Student: This site on uracil phosphoribosyltransferase from Desulfurobacteriaceae mixes exposed hydrophobic side chains with arginines. How does a minibinder cover the greasy surface while accommodating those charges?

The target sequence: MKLKVIESSLSKIFLTILRDVKTNYPRFREYLERISEILISEALFDVNLKESEIETPLSETVGFKPAEEVVFIPILRAGLSMVPPALKVYPYGRLGFIGTYRNEETLEPVNYYVKFPLIKNAKYLILDPMLATGGTASQSVKTLIEAGIKEENITFVSVVSAPEGVEKLKEFEGLTVVTAAVDEKLNQDGYIVPGLGDAGDRFCGTENVEVVESHGI

The starting binder: SKIEEEMQEVIDSGDYENKDQLYDKLFEILEKYPEEAPKYFDDLIMETLAYAYGFDTVEELKKYLNQ

Backbone model:
């Protein structure tokens, strides 16, 4: 497994905004999109190209076109937030989807939805804002491998990652992981620390929701 | 069906501040019924993405993605 931690000045600035508890719901969404554009750009840094003759208003010259397909695979549902920025950066990408939940009794991930194009030698980018325990990520990588996709063609893209999740993914020798940070640890509840809080809640504006017990009247 | 009734109740309640919250609640309903949910997930995924792109309809999203 190859780990790429993206520490550009912009990624640091955007990540700081995402971490800040004072960042409100609309601003959290905006900056999640901004950092996703950086991460997708880095994940696609070496997409294979073929030459193409083009004409500028001034002359003929050699340009480039993609020589391989790219498939974005958001992990439902949080990974969907990374799709618009991914396709903004790379509009030629195709979409698939993997939906996984954790069985509360076994704590094992279970796929409830799997749908993606199978294209020989395409690059596959799995999108999930958070790499926590690595259970969901590992299941998603295995799902692609079982369909016949080579590990070296798979990249996992996250905004923040726990060391535990990174360790879990080391079993995949050919896998690339692209992330903006590897944080200190997971806490007892499985949240990344210092992390972002609950990225799903912060993206949707559902943080700090009071819980009404089963008989609210 | 029970799934459709639960989703319609969330829609009718208006207990959400934006469509991201609405779709989040609808995904939670579908995740409770994983054996029955596949046909509803396709539609909800496409609605969620169309909204995220600022399209009015799923058909606009489909045209954008299939070009």
């Amino acid at each position: 497994m190859k780990l790429k931690v993206i520490e550009s000045s912009l990624s640091k600035i955007f990540l700081t905004i995402l971490r800040d508890v004072k960042t409100n719901y609309p601003r959290f969404r905006e900056y999640l999109e901004r950092i996703s554009e950086i991460l997708i750009s880095e994940a696609l840094f070496d997409v294979n190209l073929k030459e193409s003759e083009i004409e500028t208003p001034l002359s003929e010259t050699v340009g480039f076109k993609p020589a391989e397909e790219v498939v974005f695979i958001p992990i439902l549902r949080a990974g969907l937030s990374m799709v618009p920025p991914a396709l903004k950066v790379y509009p030629y990408g195709r979409l698939g989807f993997i939906g996984t939940y954790r069985n509360e009794e076994t704590l094992e991930p279970v796929n409830y939805y799997v749908k993606f194009p199978l294209i020989k030698n395409a690059k596959y980018l799995i999108l999930d804002p958070m790499l926590a325990t690595g259970g969901t990520a590992s299941q998603s990588v295995k799902t692609l491998i079982e369909a016949g996709i080579k590990e070296e063609n798979i990249t996992f893209v996250s905004v923040v990652s726990a060391p535990e999740g990174v360790e879990k993914l080391k079993e995949f020798e050919g896998l690339t992981v692209v992330t903006a940070a590897v944080d200190e640890k997971l806490n007892q509840d499985g949240y990344i620390v210092p992390g972002l809080g609950d990225a799903g809640d912060r993206f949707c504006g559902t943080e700090n929701v009071e819980v009404v017990e089963s008989h609210g009247i | 069906s029970k799934i459709e009734e639960e989703m319609q109740e969330v829609i009718d309640s208006g207990d959400y501040e934006n469509k991201d919250q609405l779709y989040d609640k609808l995904f939670e309903i579908l995740e409770k019924y994983p054996e029955e949910a596949p046909k509803y997930f396709d539609d909800l995924i496409m609605e969620t993405l169309a909204y995220a792109y600022g399209f009015d309809t799923v058909e606009e999203l489909k045209k954008y993605l299939n070009q």

Tutor: We can compare mutants, bearing in mind that every structure and every gain or loss here is computed, not measured. Mutations are always in the binder. Residues numbered above 67 belong to the target, as do Y25, R29 and E33.

Student: What happens with Q21S and Y51P?

Tutor: The mutant scores below the start. Q21 hydrogen-bonds to the target's C204 backbone, while Y51 only grazes R29. The mutant has no reliable pose, but serine may be too short for that bond, and proline may disrupt helix 3.

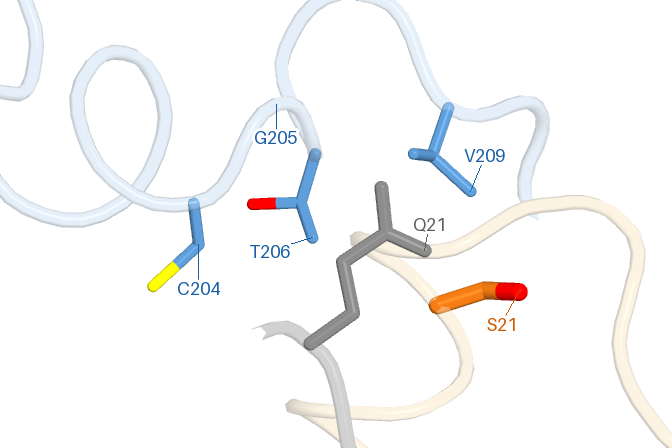
Q21S overlaid on the earlier pose near C204 and T206, with the old side chain gray, the new one orange and target residues blue. Dashes in these pictures mark polar contacts in a single prediction; only those that persist from model to model count as bonds in the text.

Student: And D20Y with Y53M?

Tutor: Predicted affinity increases greatly, making this the running best. Position 20 gives up a salt bridge to target R29, but tyrosine lies against R29, F203 and C204. M53 keeps the contacts with P84 and L87. Broader packing at 20 plausibly helps, though either mutation could be responsible.

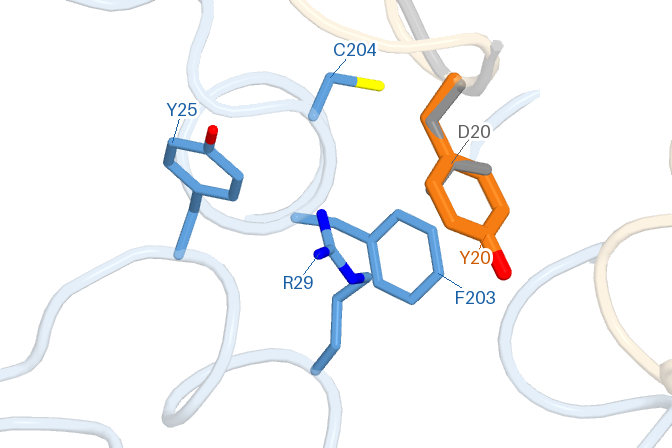
D20Y beside target Y25, R29, F203 and C204.

Student: What about F27G, F41I and I45A?

Tutor: They are predicted to weaken binding severely. The original side chains cover target L76, R77, L80, F97, Y112 and Y113. Shrinking all three probably strips away hydrophobic contact, although the mutant cannot be placed with confidence.

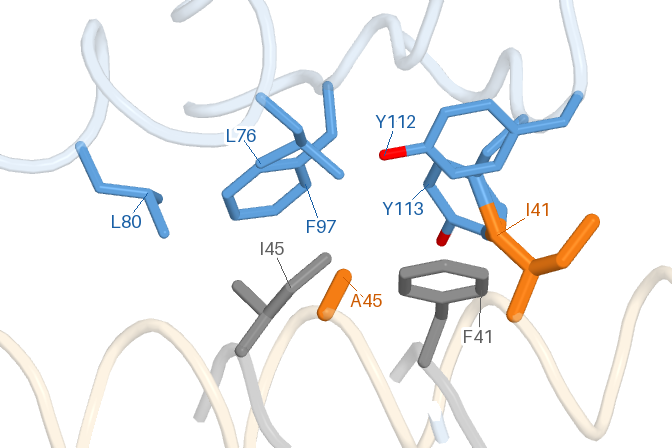
I45A and F41I near target L76, F97, Y112 and Y113.

Student: How do Q21E, I45V and M46Y fare?

Tutor: This mutant scores above the running best and replaces it. Y46 reaches target F97, where methionine had no lasting contact. V45 keeps F97 but releases L76 and Y113, and E21 loses glutamine's hydrogen bonds to the target backbone. The added aromatic contact may outweigh those losses.

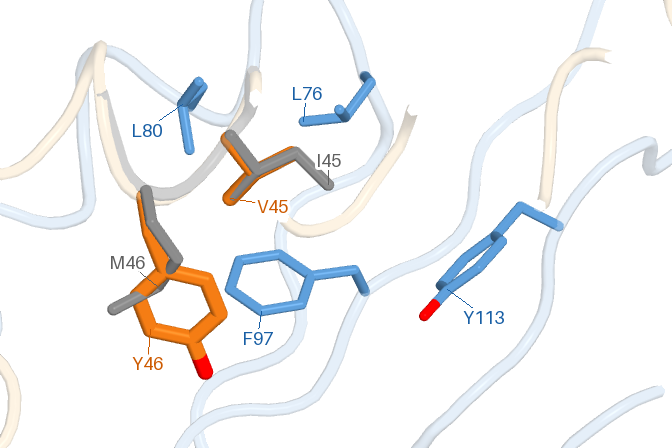
I45V and M46Y with target L76, L80, F97 and Y113.

Student: Suppose we add N18I, Y20S, E31M and F41V?

Tutor: Predicted affinity decreases. I18 and S20 both meet target Y25, but give up a hydrogen bond to C204 and packing against R29 and F203, respectively. M31 cannot keep the salt bridge to R77, and V41 falls short of L76 and F97. Any of these losses could contribute.

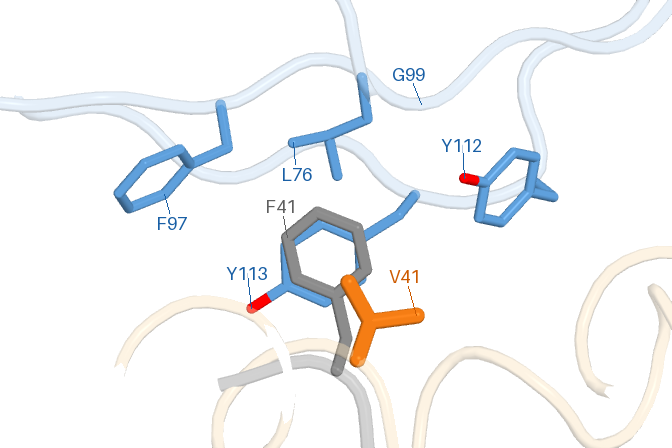
F41V among target L76, F97, Y112 and Y113.

Student: What do E28W, E31I, P34Y and F41Y do?

Tutor: The mutant scores far below the running best. Both glutamates lose their salt bridges to R77, Y41 loses L76 and F97, and Y34 touches Y101 as proline did. Leaving the arginine with fewer acidic partners may be costly, and a hydroxyl may fit poorly at 41.

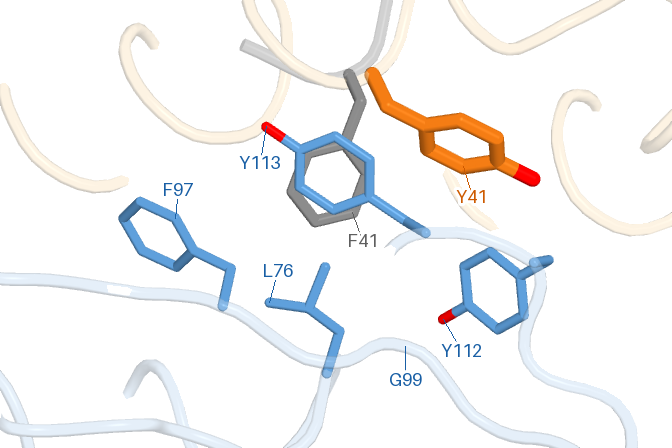
F41Y beside target L76, F97, Y112 and Y113.

Student: And D24E, F27H, A37S and F41V?

Tutor: These are predicted to weaken binding. E24 preserves the salt bridge to R77, but H27 loses L76 and L80, S37 only brushes Y112, and V41 loses L76 and F97. Thinner hydrophobic coverage is a likely cause, even though V45 picks up L76 and L80.

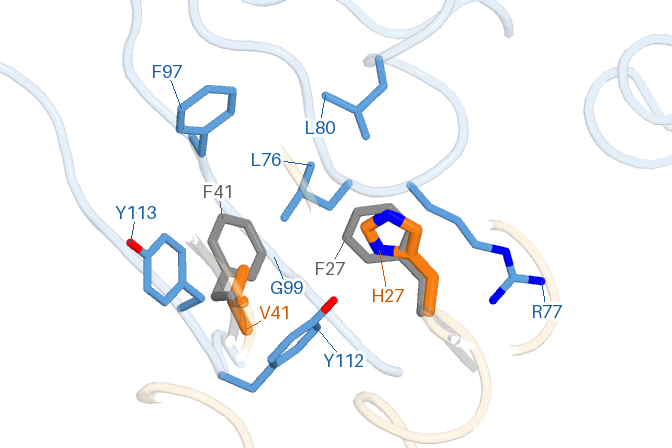
F41V and F27H near target L76, R77, L80 and F97.

Student: What about F41G with Y64R?

Tutor: Predicted affinity falls. Glycine gives up nearly all of the ring's packing against L76, F97, Y112 and Y113, and may loosen the helix. Position 64 has little target contact either way, so F41G seems the likelier cause.

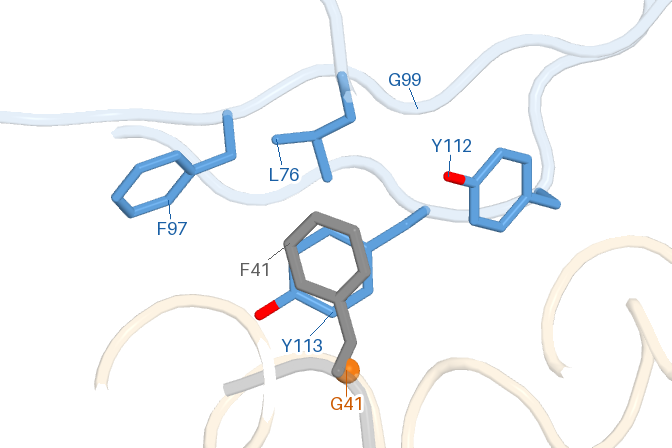
F41G with target L76, F97, Y112 and Y113.

Student: How about Y20D, E28K and P38Y?

Tutor: Predicted affinity drops sharply, and the binder shifts. D20 ends up near the like-charged target E104, away from the tyrosine's partners R29 and F203. K28 pairs with E105, whereas glutamate paired with R77, and Y38 still meets Y113. The altered charges may disfavor the earlier placement.

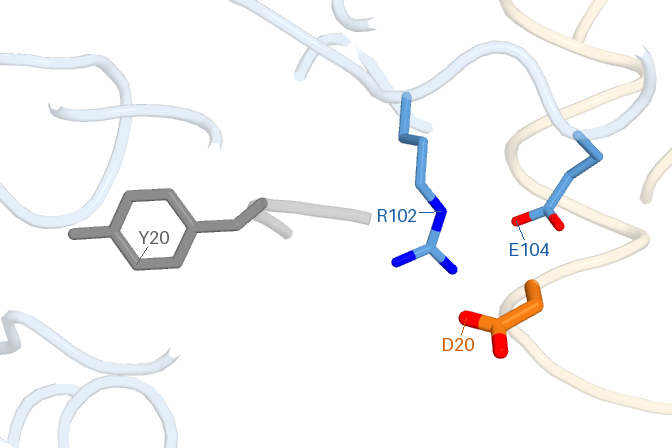
Y20D near target R102 and E104, with the old binder overlaid on the new pose.

Student: What follows from P38F and M53Y?

Tutor: A large decrease in predicted affinity. F38 retains Y113, but Y53 keeps only P84, losing L87, and binder Y46 comes off F97. The bulkier rings may prevent close seating, though their effects cannot be separated.

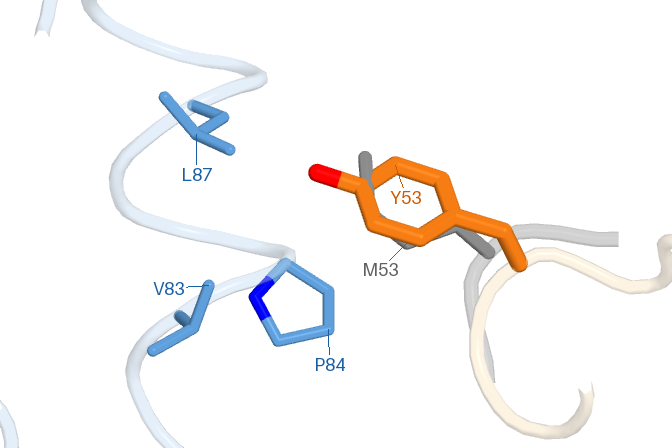
M53Y beside target V83, P84 and L87.

Student: And E28K, P38A, F41I and V45I?

Tutor: That mutant scores far below the running best. The pose moves, with K28 again pairing with E105 instead of R77. A38 scarcely reaches Y113, and I41 loses L76 and F97. I45 gains L76 and Y113, apparently without making up the difference.

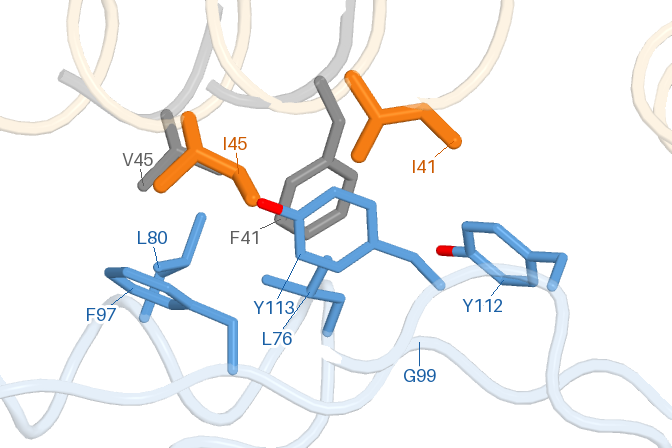
F41I and V45I among target L76, F97, Y112 and Y113.

Student: What happens with Y23F, D24F, F27E and F41V?

Tutor: They are predicted to strengthen binding, and all four carry forward. F23 gains contact with R77 and L80. F24 gives up aspartate's salt bridge but stays against R77 and C204 and adds A78 and G200. E27 releases L76 and L80, forming a salt bridge to R77 and a hydrogen bond to Y112. Ring and acid effectively trade places, which may cover the arginine better while still pairing its charge. V41 again loses L76 and F97, so it may simply be tolerated.

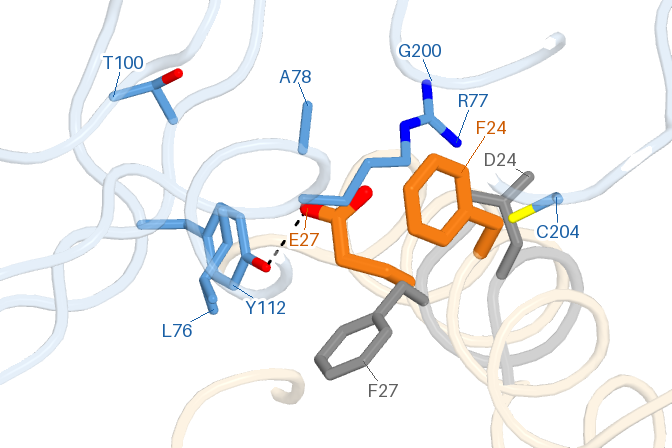
D24F and F27E with target R77, A78, Y112, G200 and C204.

Student: From there, what about P38K, V41Y, Y46I and L65I?

Tutor: Predicted affinity decreases steeply. The replaced residues touch Y112, Y113, F97 and L87, and no dependable pose emerges for the mutant. Charge at 38 and bulk at 41 might disturb packing against the target's tyrosines, but there are no new contacts to confirm it.

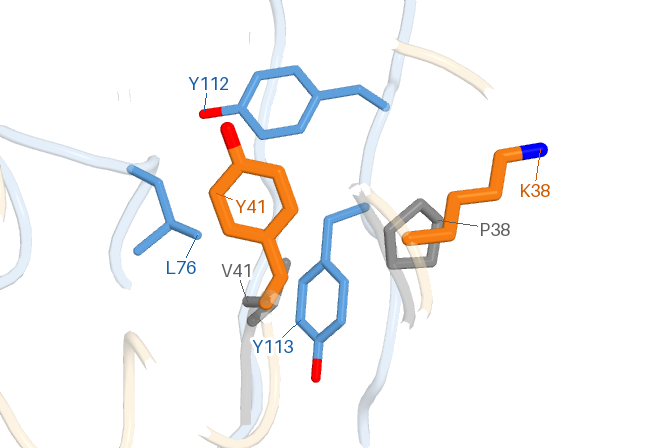
V41Y and P38K near target L76, Y112 and Y113.

Student: And F23L, E28K, P38K and V41I?

Tutor: The combination is predicted to weaken binding greatly. L23 loses R77 and L80, and K38 hardly meets Y113. K28 finds target E213 but also sits near R77, where repulsion is likely. I41 exchanges Y112 for L76.

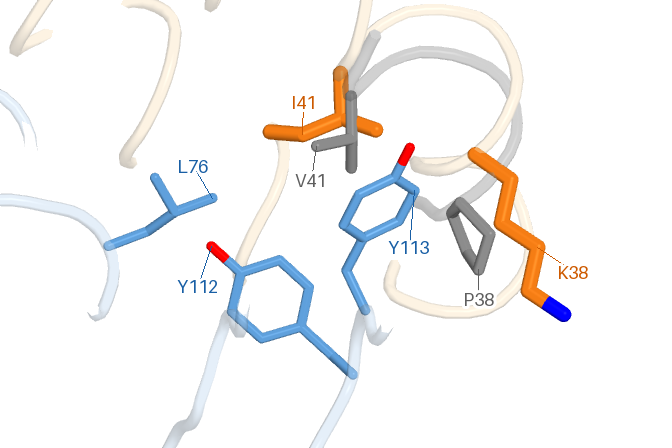
V41I and P38K beside target L76, Y112 and Y113.

Student: How do M7I, Y20F, E27F and M53F compare?

Tutor: They score below the running best. F20 loses S81. F27 regains L76 and L80 but sacrifices the salt bridge and hydrogen bond, while binder F23 loses R77 and L80. These losses may outweigh F53's added contact with V83. Position 7 stays off the interface.

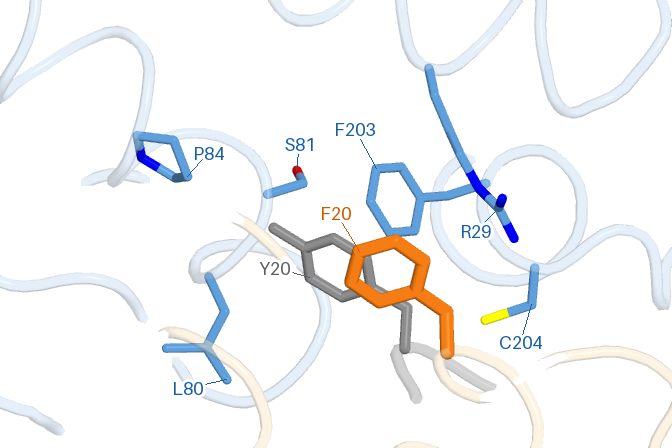
Y20F with target R29, S81 and F203.

Student: What about E31N, L49M, A52R and L65A?

Tutor: Predicted affinity is much lower. In the running best, E31 rests on Y101 and Y112, L49 nestles among L80, V83, P84 and F97, and L65 touches L87. The mutant's placement is uncertain, but it may disrupt this packing and crowd P84, which A52 just skims.

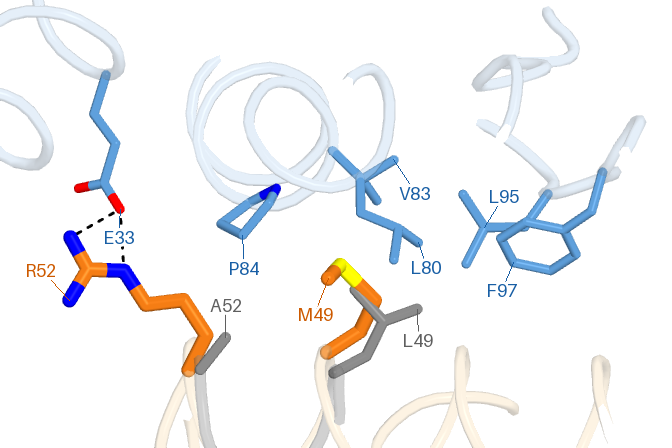
L49M and A52R near target L80, V83, P84 and F97.

Student: Which design comes out best overall?

Tutor: The one combining D20Y, Q21E, Y23F, D24F, F27E, F41V, I45V, M46Y and Y53M. It scores far above the start and has a confidently predicted interface.

Its sequence: SKIEEEMQEVIDSGDYENKYELFFKLEEILEKYPEEAPKYVDDLVYETLAYAMGFDTVEELKKYLNQ

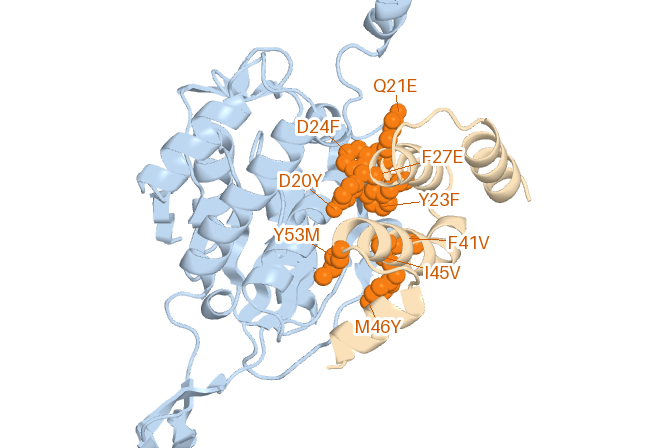
The final complex, with the target pale blue, the binder pale orange and side chains that differ from the start as orange spheres.

Student: So what does this target want from a binder?

Tutor: On helix 2, the predictions favor aromatic packing alongside charge pairing: Y20 against target R29 and F203, F23 and F24 around R77, and an acid such as E27 to partner that arginine. On helix 3, they favor compact P38 against Y113, nonpolar V41, V45, L49 and M53 along the hydrophobic surface, and Y46 on F97. Binder D42 pairs with target K115, though no mutant tests it.

They disfavor combinations that put lysine at 28, replace P38, put glycine or tyrosine at 41, or shrink several hydrophobic contacts without compensation. Because every mutant carries multiple mutations, these preferences are firmer for the combinations than for any single residue.